# Side-chain swaps in a nanobody directed at a Cellulosimicrobium McjB-domain protein

The surface that this nanobody covers combines an arginine-rich helix with strands and loops bearing histidines, aspartates and nonpolar side chains. It belongs to the microcin J25-processing protein McjB C-terminal domain-containing protein from Cellulosimicrobium. All structures and outcomes described here are model predictions, not experimental results.

Target sequence: MSVRSAVGAFWRGARRLPPRQWPGVLRTVALVACVETGLRTARLPRVARWLGVPLAEAGPCAGSGTPGATGSEPMPLELAPRERAGVRDARRVLSVPGVDGTCLRQALVVGHVLRRRGPRLVLGVAKRDGTVSAHAWVEVQGWVVDDFHLHAGRPAGFERLPATPA

Starting binder sequence: QVQLVESGGGLVQAGGSLRLSCAASGITLSFYSVAWYRQDPGKQRALVARIYGSISTYYDDSVKGRFTISRDNAKNTVHLQMNSLKPEDTAVYYCNADDYIDDLNYWGQGTQVTVSS

A model of the two together, with the target as the first chain:
């Protein structure tokens, strides 16, 4: 997909939004472009620090602690209106055809939106039914952000990877 | 038009297993928190399990260790693997898809699970 074709598709979608939502969407497009540029020109730990979503510390021995399971489903972390709108805008932009919306980019963008809450970027792997899966997500104030969902609890079955040395 | 269709229910003896499936059309389930609820006659639906995004899950205490919820985004489906079934697990099971960010909520029609002793 050419740059002109992607821009055209974006503007067609943007015209269907209420005008008051356009500034947030445009800021998010700029953020995604910055994340993409950063990932092409610098190492992940530097990009993550710059965005305010530093890599989480090393695995179970260095920072291990599993939140206890409860008998009831806890309410999601209460997002401020600007934070909720930012997450919504991130989902809109990263879901556009031709935009690279990998879990890493989602985590970096959403983590930046929530940067004032002290988020950490987490890289993890799991082995399930003989299959190894790799994934990236954000942890913020004991909550997990996974594919634009915010909830209390720990990622089941994933082992955290240690942070990469600078 | 959005539809959630449950399948995989039926009659099974205690100790047996069933695998429920929830297939969606009209929406992309990867954007939704997906849950399984059960409904006993004369009672409100009760949450059994939920998957948030790719990796985070919740289970009711009565089913922990026996039930596993999973997501297959390529097939736009969510599954509930029900092992070590008990007669108390007999109920109608419903699939629910919820998008907290856009306040969208959808329900399936339900599938009967019957566990005989």
């Amino acid at each position: 997909m050419s740059v002109r074709s992607a821009v055209g598709a974006f503007w067609r979608g943007a015209r269907r939004l209420p005008p008051r939502q356009w500034p947030g969407v445009l800021r998010t497009v700029a953020l995604v472009a910055c994340v993409e540029t950063g990932l092409r020109t610098a190492r992940l730990p530097r990009v993550a620090r710059w965005l305010g979503v530093p890599l989480a510390e090393a695995g179970p021995c260095a920072g291990s602690g599993t939140p206890g399971a409860t008998g009831s489903e806890p309410m999601p972390l209460e997002l401020a209106p600007r934070e909720r709108a930012g997450v919504r805008d991130a989902r809109r932009v990263l879901s556009v055809p031709g935009v690279d919306g990998t879990c890493l980019r989602q985590a970096l963008v959403v983590g930046h939106v929530l940067r004032r809450r002290g988020p950490r970027l987490v890289l993890g792997v799991a082995k399930r039914d003989g299959t190894v899966s790799a994934h990236a997500w954000v942890e913020v104030q004991g909550w997990v952000v996974d594919d634009f969902h915010l909830h209390a609890g720990r990622p089941a079955g994933f082992e955290r990877l240690p942070a990469t040395p600078a | 038009q959005v539809q959630l269709v449950e399948s995989g229910g039926g009659l099974v003896q205690a100790g047996g297993s069933l695998r429920l499936s929830c297939a969606a059309s009209g929406i992309t389930l990867s954007f939704y928190s997906v849950a399984w609820y059960r409904q006993d006659p004369g009672k409100q639906r009760a949450l059994v399990a939920r998957i948030y995004g790719s990796i985070s899950t919740y289970y009711d205490d009565s089913v922990k260790g026996r039930f596993t919820i999973s997501r297959d985004n390529a097939k736009n489906t969510v599954h509930l693997q029900m092992n070590s079934l008990k007669p108390e697990d007999t109920a109608v099971y419903y699939c629910n898809a919820d998008d907290y960010i856009d306040d969208l909520n959808y329900w399936g029609q339900g599938t009967q699970v019957t566990v005989s002793s």

Numbering is sequential along each chain and follows no antibody scheme. Swaps are always in the binder, and each variant is built on and compared with the baseline, the best design up to that point.

(1) The complex between the target and the p.Arg50Lys + p.Ser54Gln + p.Ile101Thr variant is predicted to be less tightly bound than the baseline complex. In the starting binder, Arg50 in CDR2 forms a salt bridge with target Glu73, Ser54 grazes the surface, and Ile101 in CDR3 rests against target Val87, Arg88 and Arg91. The variant cannot be placed reliably. Threonine may offer the helix too little nonpolar surface, but the three effects cannot be separated.

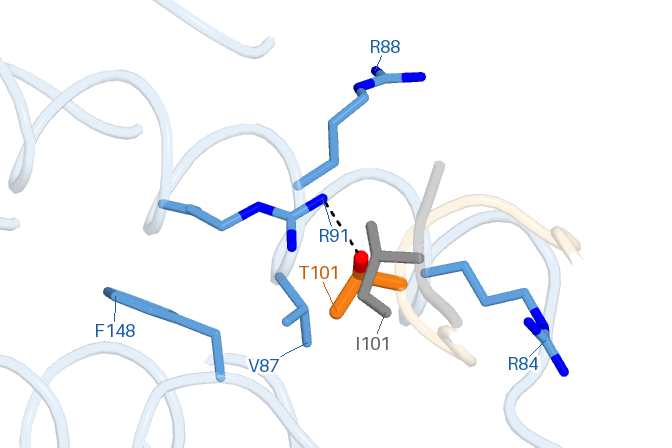
The p.Ile101Thr swap beside target Val87, Arg88 and Arg91, with the old side chain gray, the new one orange and target residues blue. Here and below, any dashes link polar atoms that lie close in one sampled model; some don't hold up in repeat predictions, and the text doesn't count them.

(2) With p.Gly53Lys + p.Ile55Tyr, the modelled complex seems more loosely bound. In the baseline CDR2, Gly53 lies at the edge of target Asp146, Asp147 and His149, while Ile55 sits against target His135, Pro155 and Phe158. No dependable pose emerges. Lysine might lack room despite the nearby acids, although this variant alone cannot assign the loss to either swap.

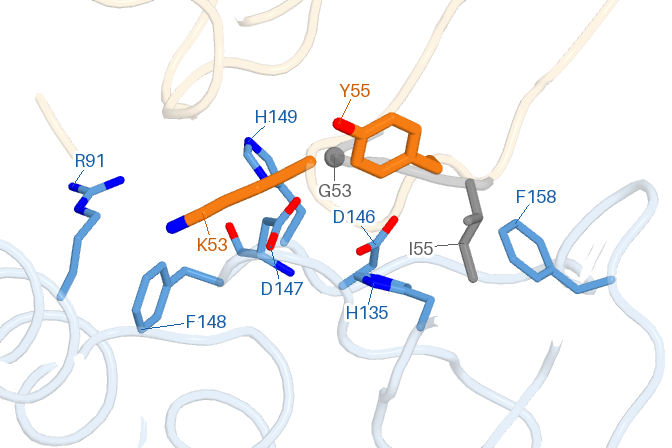
The p.Gly53Lys + p.Ile55Tyr variant laid onto the earlier pose, near target His135, Asp146, Asp147 and Phe158.

(3) With p.Tyr32Arg, the binder is predicted to underperform the baseline. Tyr32 in CDR1 only brushes target His149, and the variant's placement is uncertain, so the contacts do not explain the loss.

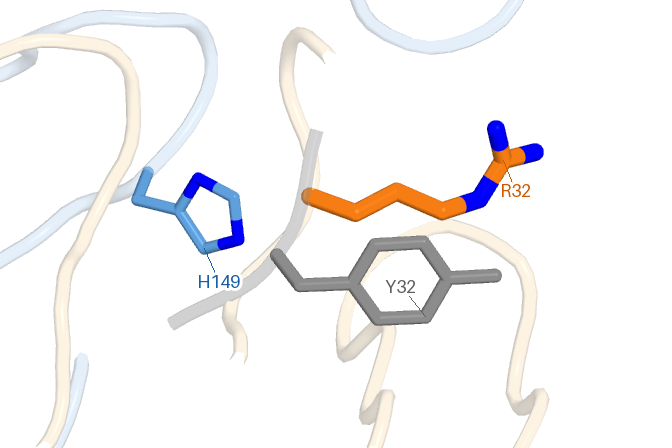
The p.Tyr32Arg swap beside target His149.

(4) The binder is changed by p.Ile101Asp, and the computed result is impaired binding. Binder Ile101 lies against the target helix, with a backbone hydrogen bond to its Arg88. Aspartate might seem suited to the arginines there, yet it yields no reliable pose. This position probably relies on nonpolar contact with target Val87 and the arginine stems more than on charge.

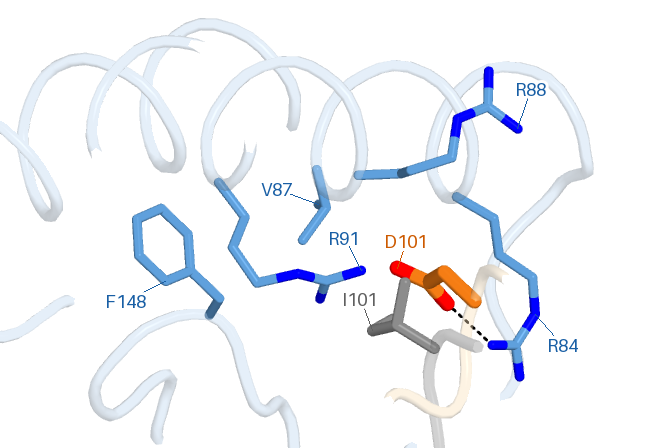
The p.Ile101Asp swap among target Arg84, Val87, Arg88 and Arg91.

(5) The p.Ile101Phe swap makes predicted binding weaker. It keeps the hydrophobic character that binder Ile101 presents to target Val87, Arg88 and Arg91, but the model finds no convincing arrangement. Together with the aspartate result, this suggests that isoleucine's compact, branched shape matters as well as its lack of polarity.

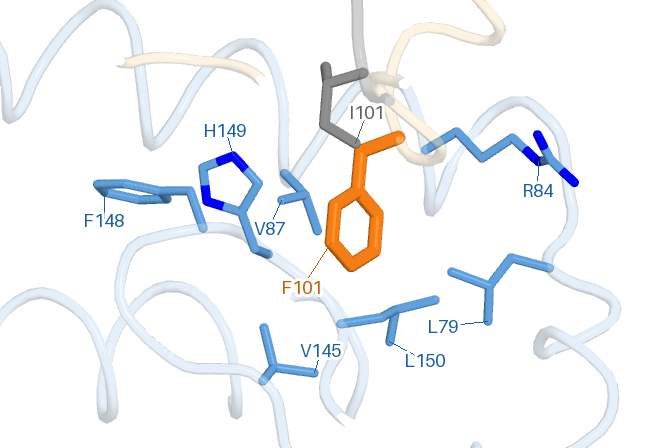
The p.Ile101Phe swap with target Leu79, Arg84, Val87 and Phe148.

(6) In terms of predicted binding, p.Tyr52Leu + p.Tyr100Pro makes the binder inferior to the baseline. Tyr52 in CDR2 hydrogen-bonds to target Glu73 and leans on target His151, while Tyr100 in CDR3 meets target Pro76 and Arg84. The variant has no trustworthy pose. It loses both aromatic rings, and proline also constrains the loop backbone, so either swap could contribute.

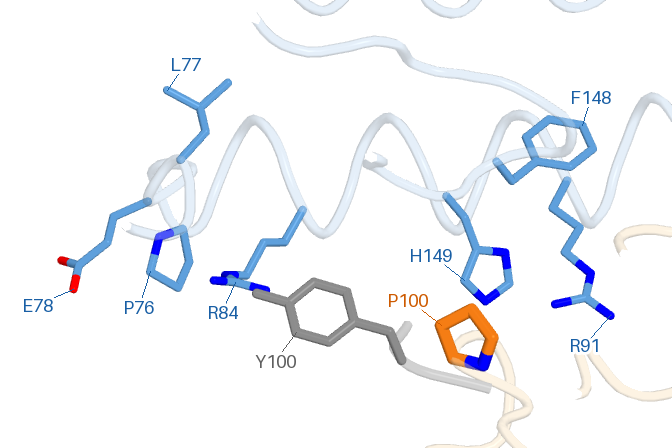
The p.Tyr100Pro swap near target Pro76, Leu77 and Arg84.

(7) The complex between the target and the p.Ile55Tyr variant is predicted to be more tightly bound than the baseline complex. Binder Tyr55 keeps the contacts with target His135, Pro155 and Phe158, reaches target Arg128, and adds a main-chain hydrogen bond with target Ala156. The larger ring plausibly covers more of this patch. Because tyrosine helps alone, p.Gly53Lys is the likely liability in variant 2. This design becomes the baseline.

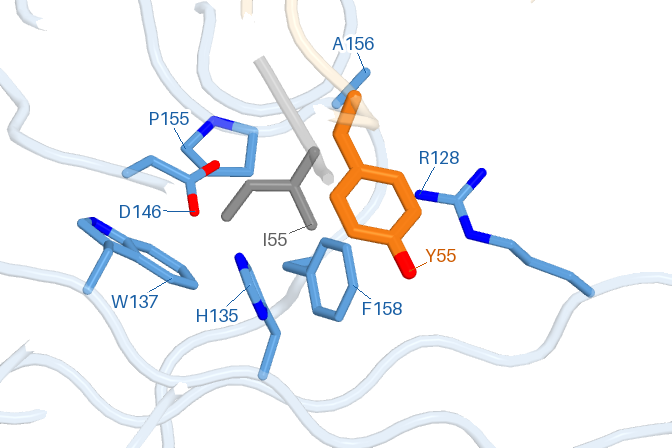
The p.Ile55Tyr swap among target Arg128, His135, Pro155, Ala156 and Phe158.

(8) With p.Ser30Asp, the modelled complex seems about as tightly bound. Ser30 in CDR1 skims target Asp147 and His149, and aspartate retains only a marginal contact with the histidine. Neither side chain appears to contribute much, and the swap is not kept.

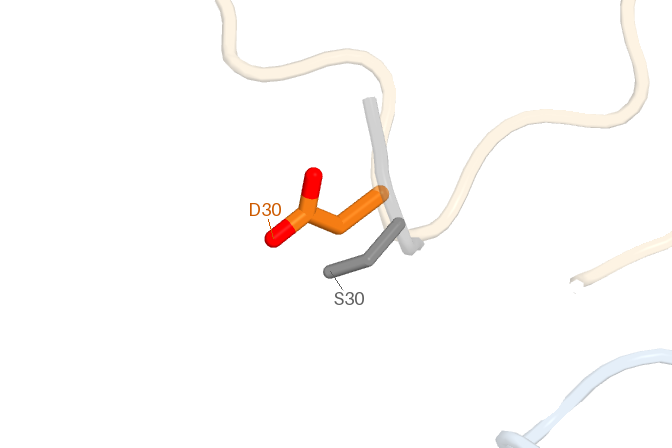
The p.Ser30Asp swap, with no target residue close enough to be drawn.

(9) With p.Tyr52Leu + p.Tyr100Pro + p.Asp103Asn, the binder is predicted to underperform the baseline by a wide margin. In this baseline, binder Tyr100 nestles among target Pro76, Leu79, Arg84 and Leu150 and hydrogen-bonds to the backbone of target Leu77 and Leu79. Binder Tyr52 still engages target Glu73 and His151, whereas binder Asp103 hardly reaches target Arg84. The variant cannot be positioned with confidence. Loss of the extensive Tyr100 contacts is a plausible cause, though it is not isolated.

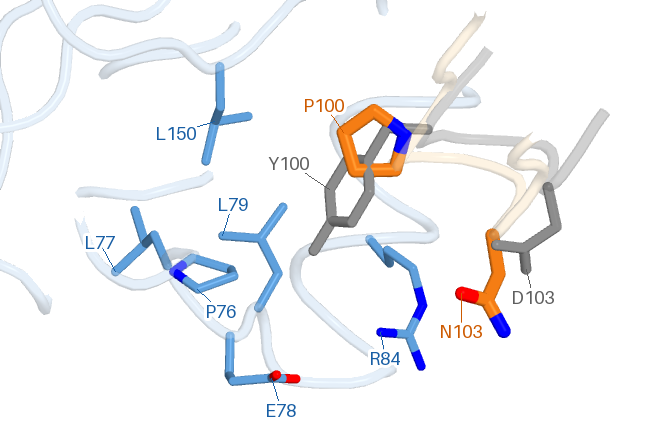
The p.Tyr100Pro + p.Asp103Asn swaps near target Pro76, Leu79, Arg84 and Leu150.

(10) The binder is changed by p.Ser30Arg + p.Ser56Leu + p.Asp102Glu, and the computed result is enhanced binding. Where serine made little contact, binder Arg30 forms a salt bridge with target Asp147, lies against target Phe148 and hydrogen-bonds to the backbone of target Gly101. In CDR2, Leu56 gives up serine's hydrogen bonds to target His151 and Arg154, lying instead along target His151, Gly153 and Arg154 with a backbone hydrogen bond to target Asp146. In CDR3, Glu102 keeps the salt bridge to target Arg88 but not that to Arg91. New charge pairing and broader nonpolar contact may both help, and all three swaps are carried forward.

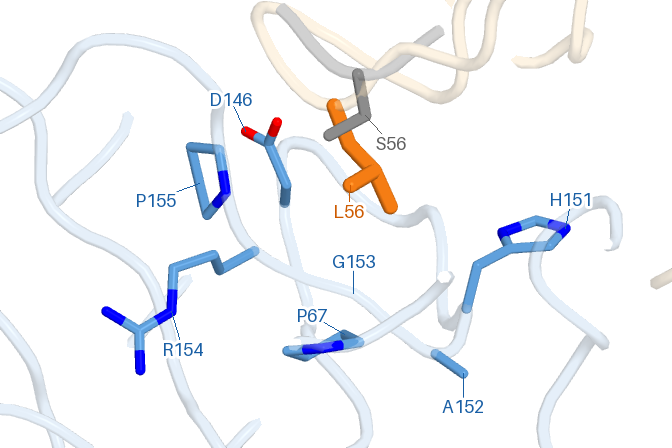
The p.Ser56Leu swap beside target Asp146, His151, Gly153 and Arg154.

(11) The reversion p.Tyr55Ile makes predicted binding stronger. Binder Ile55 loses tyrosine's contacts with target Arg128 and Ala156, retains those with target His135, Pro155 and Phe158, and now fits against target Trp137 and Asp146. Neighbouring binder Ser54 gains hydrogen bonds to target His135 and Asp146. The contrast with variant 7 suggests that the intervening swaps alter how CDR2 sits, so that the smaller side chain now fits better. Ile55 returns to the baseline.

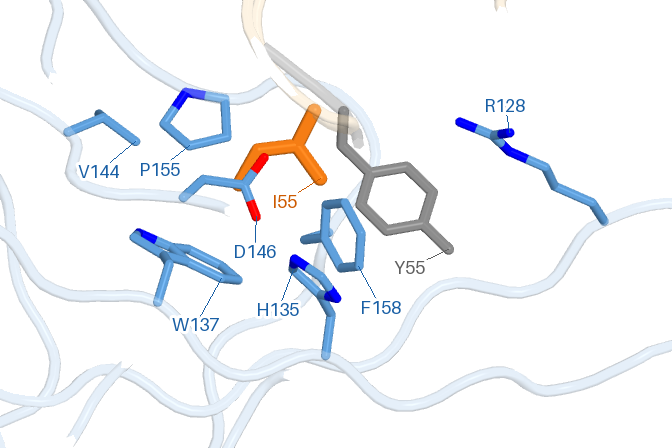
The p.Tyr55Ile swap among target His135, Trp137, Asp146 and Phe158.

(12) In terms of predicted binding, p.Ser54Arg leaves the binder roughly on par with the baseline. Serine's side-chain hydrogen bonds to target His135 and Asp146 give way to arginine contacts with target His135 and Asp147, while the backbone bond to Asp146 persists. Binder Ile55 also reaches target Val144. Gains and losses appear to cancel, and serine stays.

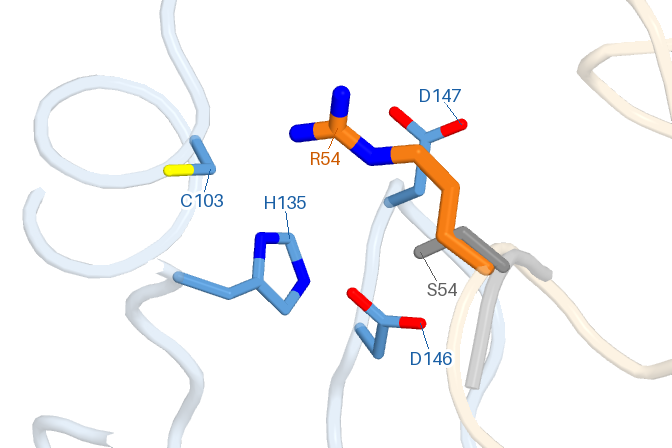
The p.Ser54Arg swap beside target His135, Asp146 and Asp147.

(13) The complex between the target and the p.Arg30Pro + p.Arg50Ser + p.Asp99Gly variant is predicted to be far less tightly bound than the baseline complex. Each CDR loses a salt-bridging side chain, since binder Arg30, Arg50 and Asp99 pair with target Asp147, Glu73 and Arg91, respectively. No credible pose remains. Lost charge pairing may be responsible, although proline and glycine could also disturb the loops.

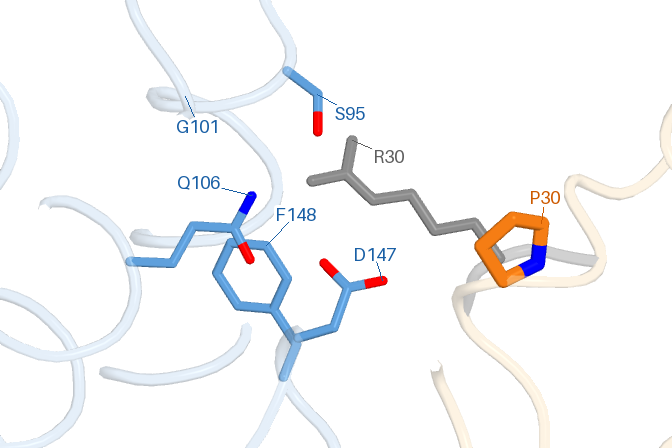
The p.Arg30Pro swap laid onto the earlier pose, near target Gly101, Asp147 and Phe148.

(14) With p.Phe31Leu + p.Tyr52Leu, the modelled complex seems more tightly bound. The binder shifts on the target. Its Leu52 leaves target Glu73 and Pro74 and settles on target His149, Leu150 and His151. In CDR1, Leu31 exchanges phenylalanine's contacts with target Arg91 and Phe148 for a backbone hydrogen bond to target His149, which binder Ser33 now also meets. Binder Arg30 and Arg50 lose their salt bridges, but Arg50 gains a hydrogen bond to target His151. The smaller side chains may allow a closer fit around these histidines, and both are kept. The result also points toward proline as the problem in variants 6 and 9, although the backgrounds differ.

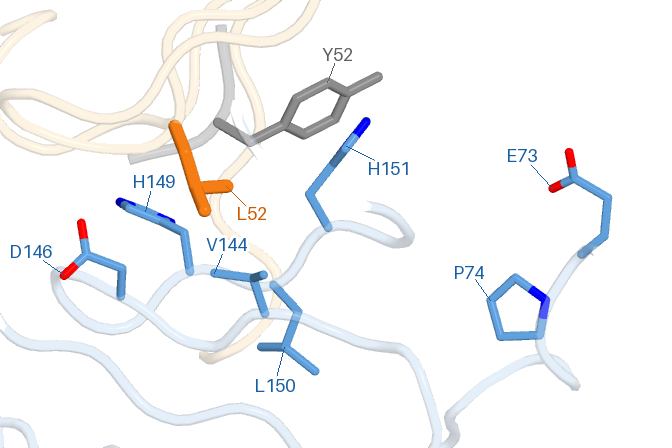
The p.Tyr52Leu swap with target Glu73, His149, Leu150 and His151.

(15) With p.Tyr32Asp + p.Tyr59Asn, the binder is predicted to fall far short of the baseline. Tyr59 in CDR2 rests on target Ala156, while binder Tyr32 remains peripheral to target His149. The variant's position is unresolved, and these modest contacts hardly account for so large a loss. The rings may also support the binder's own structure.

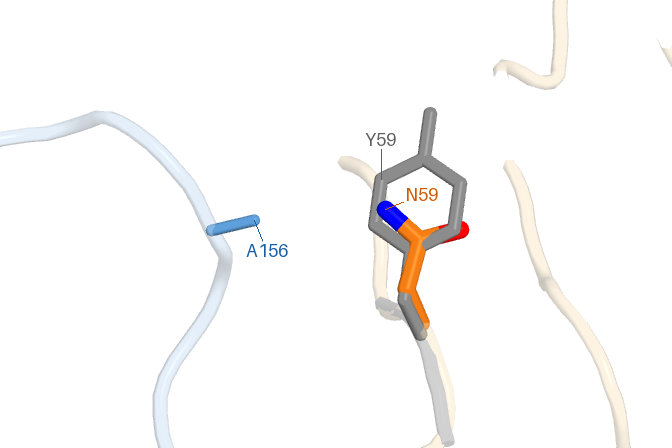
The p.Tyr59Asn swap laid onto the earlier pose, beside target Ala156.

(16) The binder is changed by p.Tyr32Arg, and the computed result is impaired binding. Arginine, like tyrosine, only grazes target His149, and binder Asp99 gains a contact with that histidine. As in variant 3, the contacts offer no explanation, which hints at an indirect role for Tyr32 in shaping CDR1.

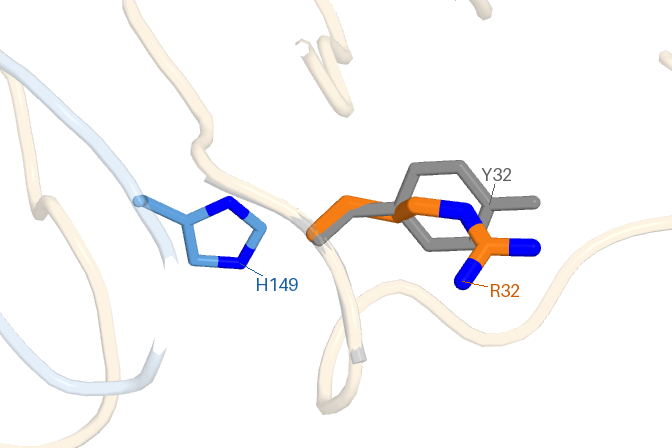
The p.Tyr32Arg swap next to target His149.

(17) The combination p.Arg50Leu + p.Leu52Thr + p.Asp98Thr makes predicted binding much weaker. Binder Leu50 still touches target His151 but loses the hydrogen bond. Binder Thr52 bonds to target Asp146 while giving up target His149 and Leu150, and Thr98 in CDR3 stays marginal. Elsewhere, some hydrogen bonds form, but those from binder Leu31, Ser54 and Tyr58 to target His149, Asp147 and Gly153 disappear. The new polar contacts apparently cannot offset poorer coverage of the histidine segment, though no single swap can be blamed.

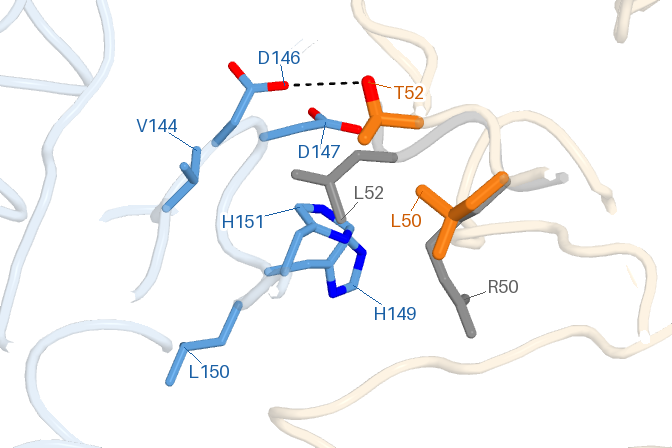
The p.Arg50Leu + p.Leu52Thr swaps near target Asp146, His149, Leu150 and His151.

(18) In terms of predicted binding, p.Asp98Arg makes the binder inferior to the baseline. Binder Asp98 scarcely meets target His149, whereas arginine reaches target Pro76. Nearby binder Tyr100, however, loses its hydrogen bond to the backbone of target Leu79 and its side-chain contacts with target Arg84. The long, positive side chain probably unsettles CDR3 beside the arginine-rich helix, and the baseline is retained.

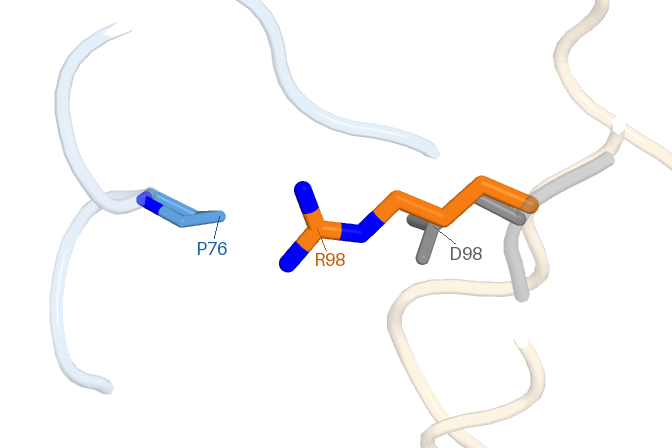
The p.Asp98Arg swap beside target Pro76.

The best design overall is variant 14, which differs from the start by p.Ser30Arg + p.Phe31Leu + p.Tyr52Leu + p.Ser56Leu + p.Asp102Glu. Its interface is modelled with confidence, and its predicted binding is far better than that of the starting binder.

Final binder sequence: QVQLVESGGGLVQAGGSLRLSCAASGITLRLYSVAWYRQDPGKQRALVARILGSILTYYDDSVKGRFTISRDNAKNTVHLQMNSLKPEDTAVYYCNADDYIEDLNYWGQGTQVTVSS

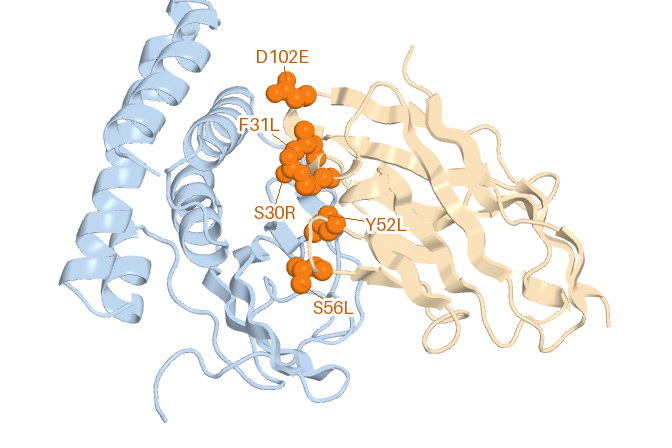
The whole final complex, with the target pale blue, the binder pale orange and side chains that differ from the start as orange spheres.

Against the target's His149, Leu150 and His151, the predictions favor leucine at binder position 52, introduced together with Leu31, and a hydrogen-bonding arginine at 50. On the target patch of His135, Trp137, Pro155 and Phe158, they favor nonpolar side chains at binder positions 55 and 56, flanked by Tyr58 and Tyr59. The preferred size at 55 depends on the rest of the binder, so an earlier choice is worth revisiting after other swaps.

Along the target helix, the predictions favor keeping the binder's aromatic Tyr100 and branched Ile101, with acids at 99 and 102 to pair with target Arg88 and Arg91. Binder positions 30 and 54 appear more tolerant. The predictions argue against aspartate or phenylalanine at binder position 101 and arginine at 32 or 98. On the less direct evidence of combined swaps, they also disfavor lysine at 53, proline at 100 and replacement of Arg50.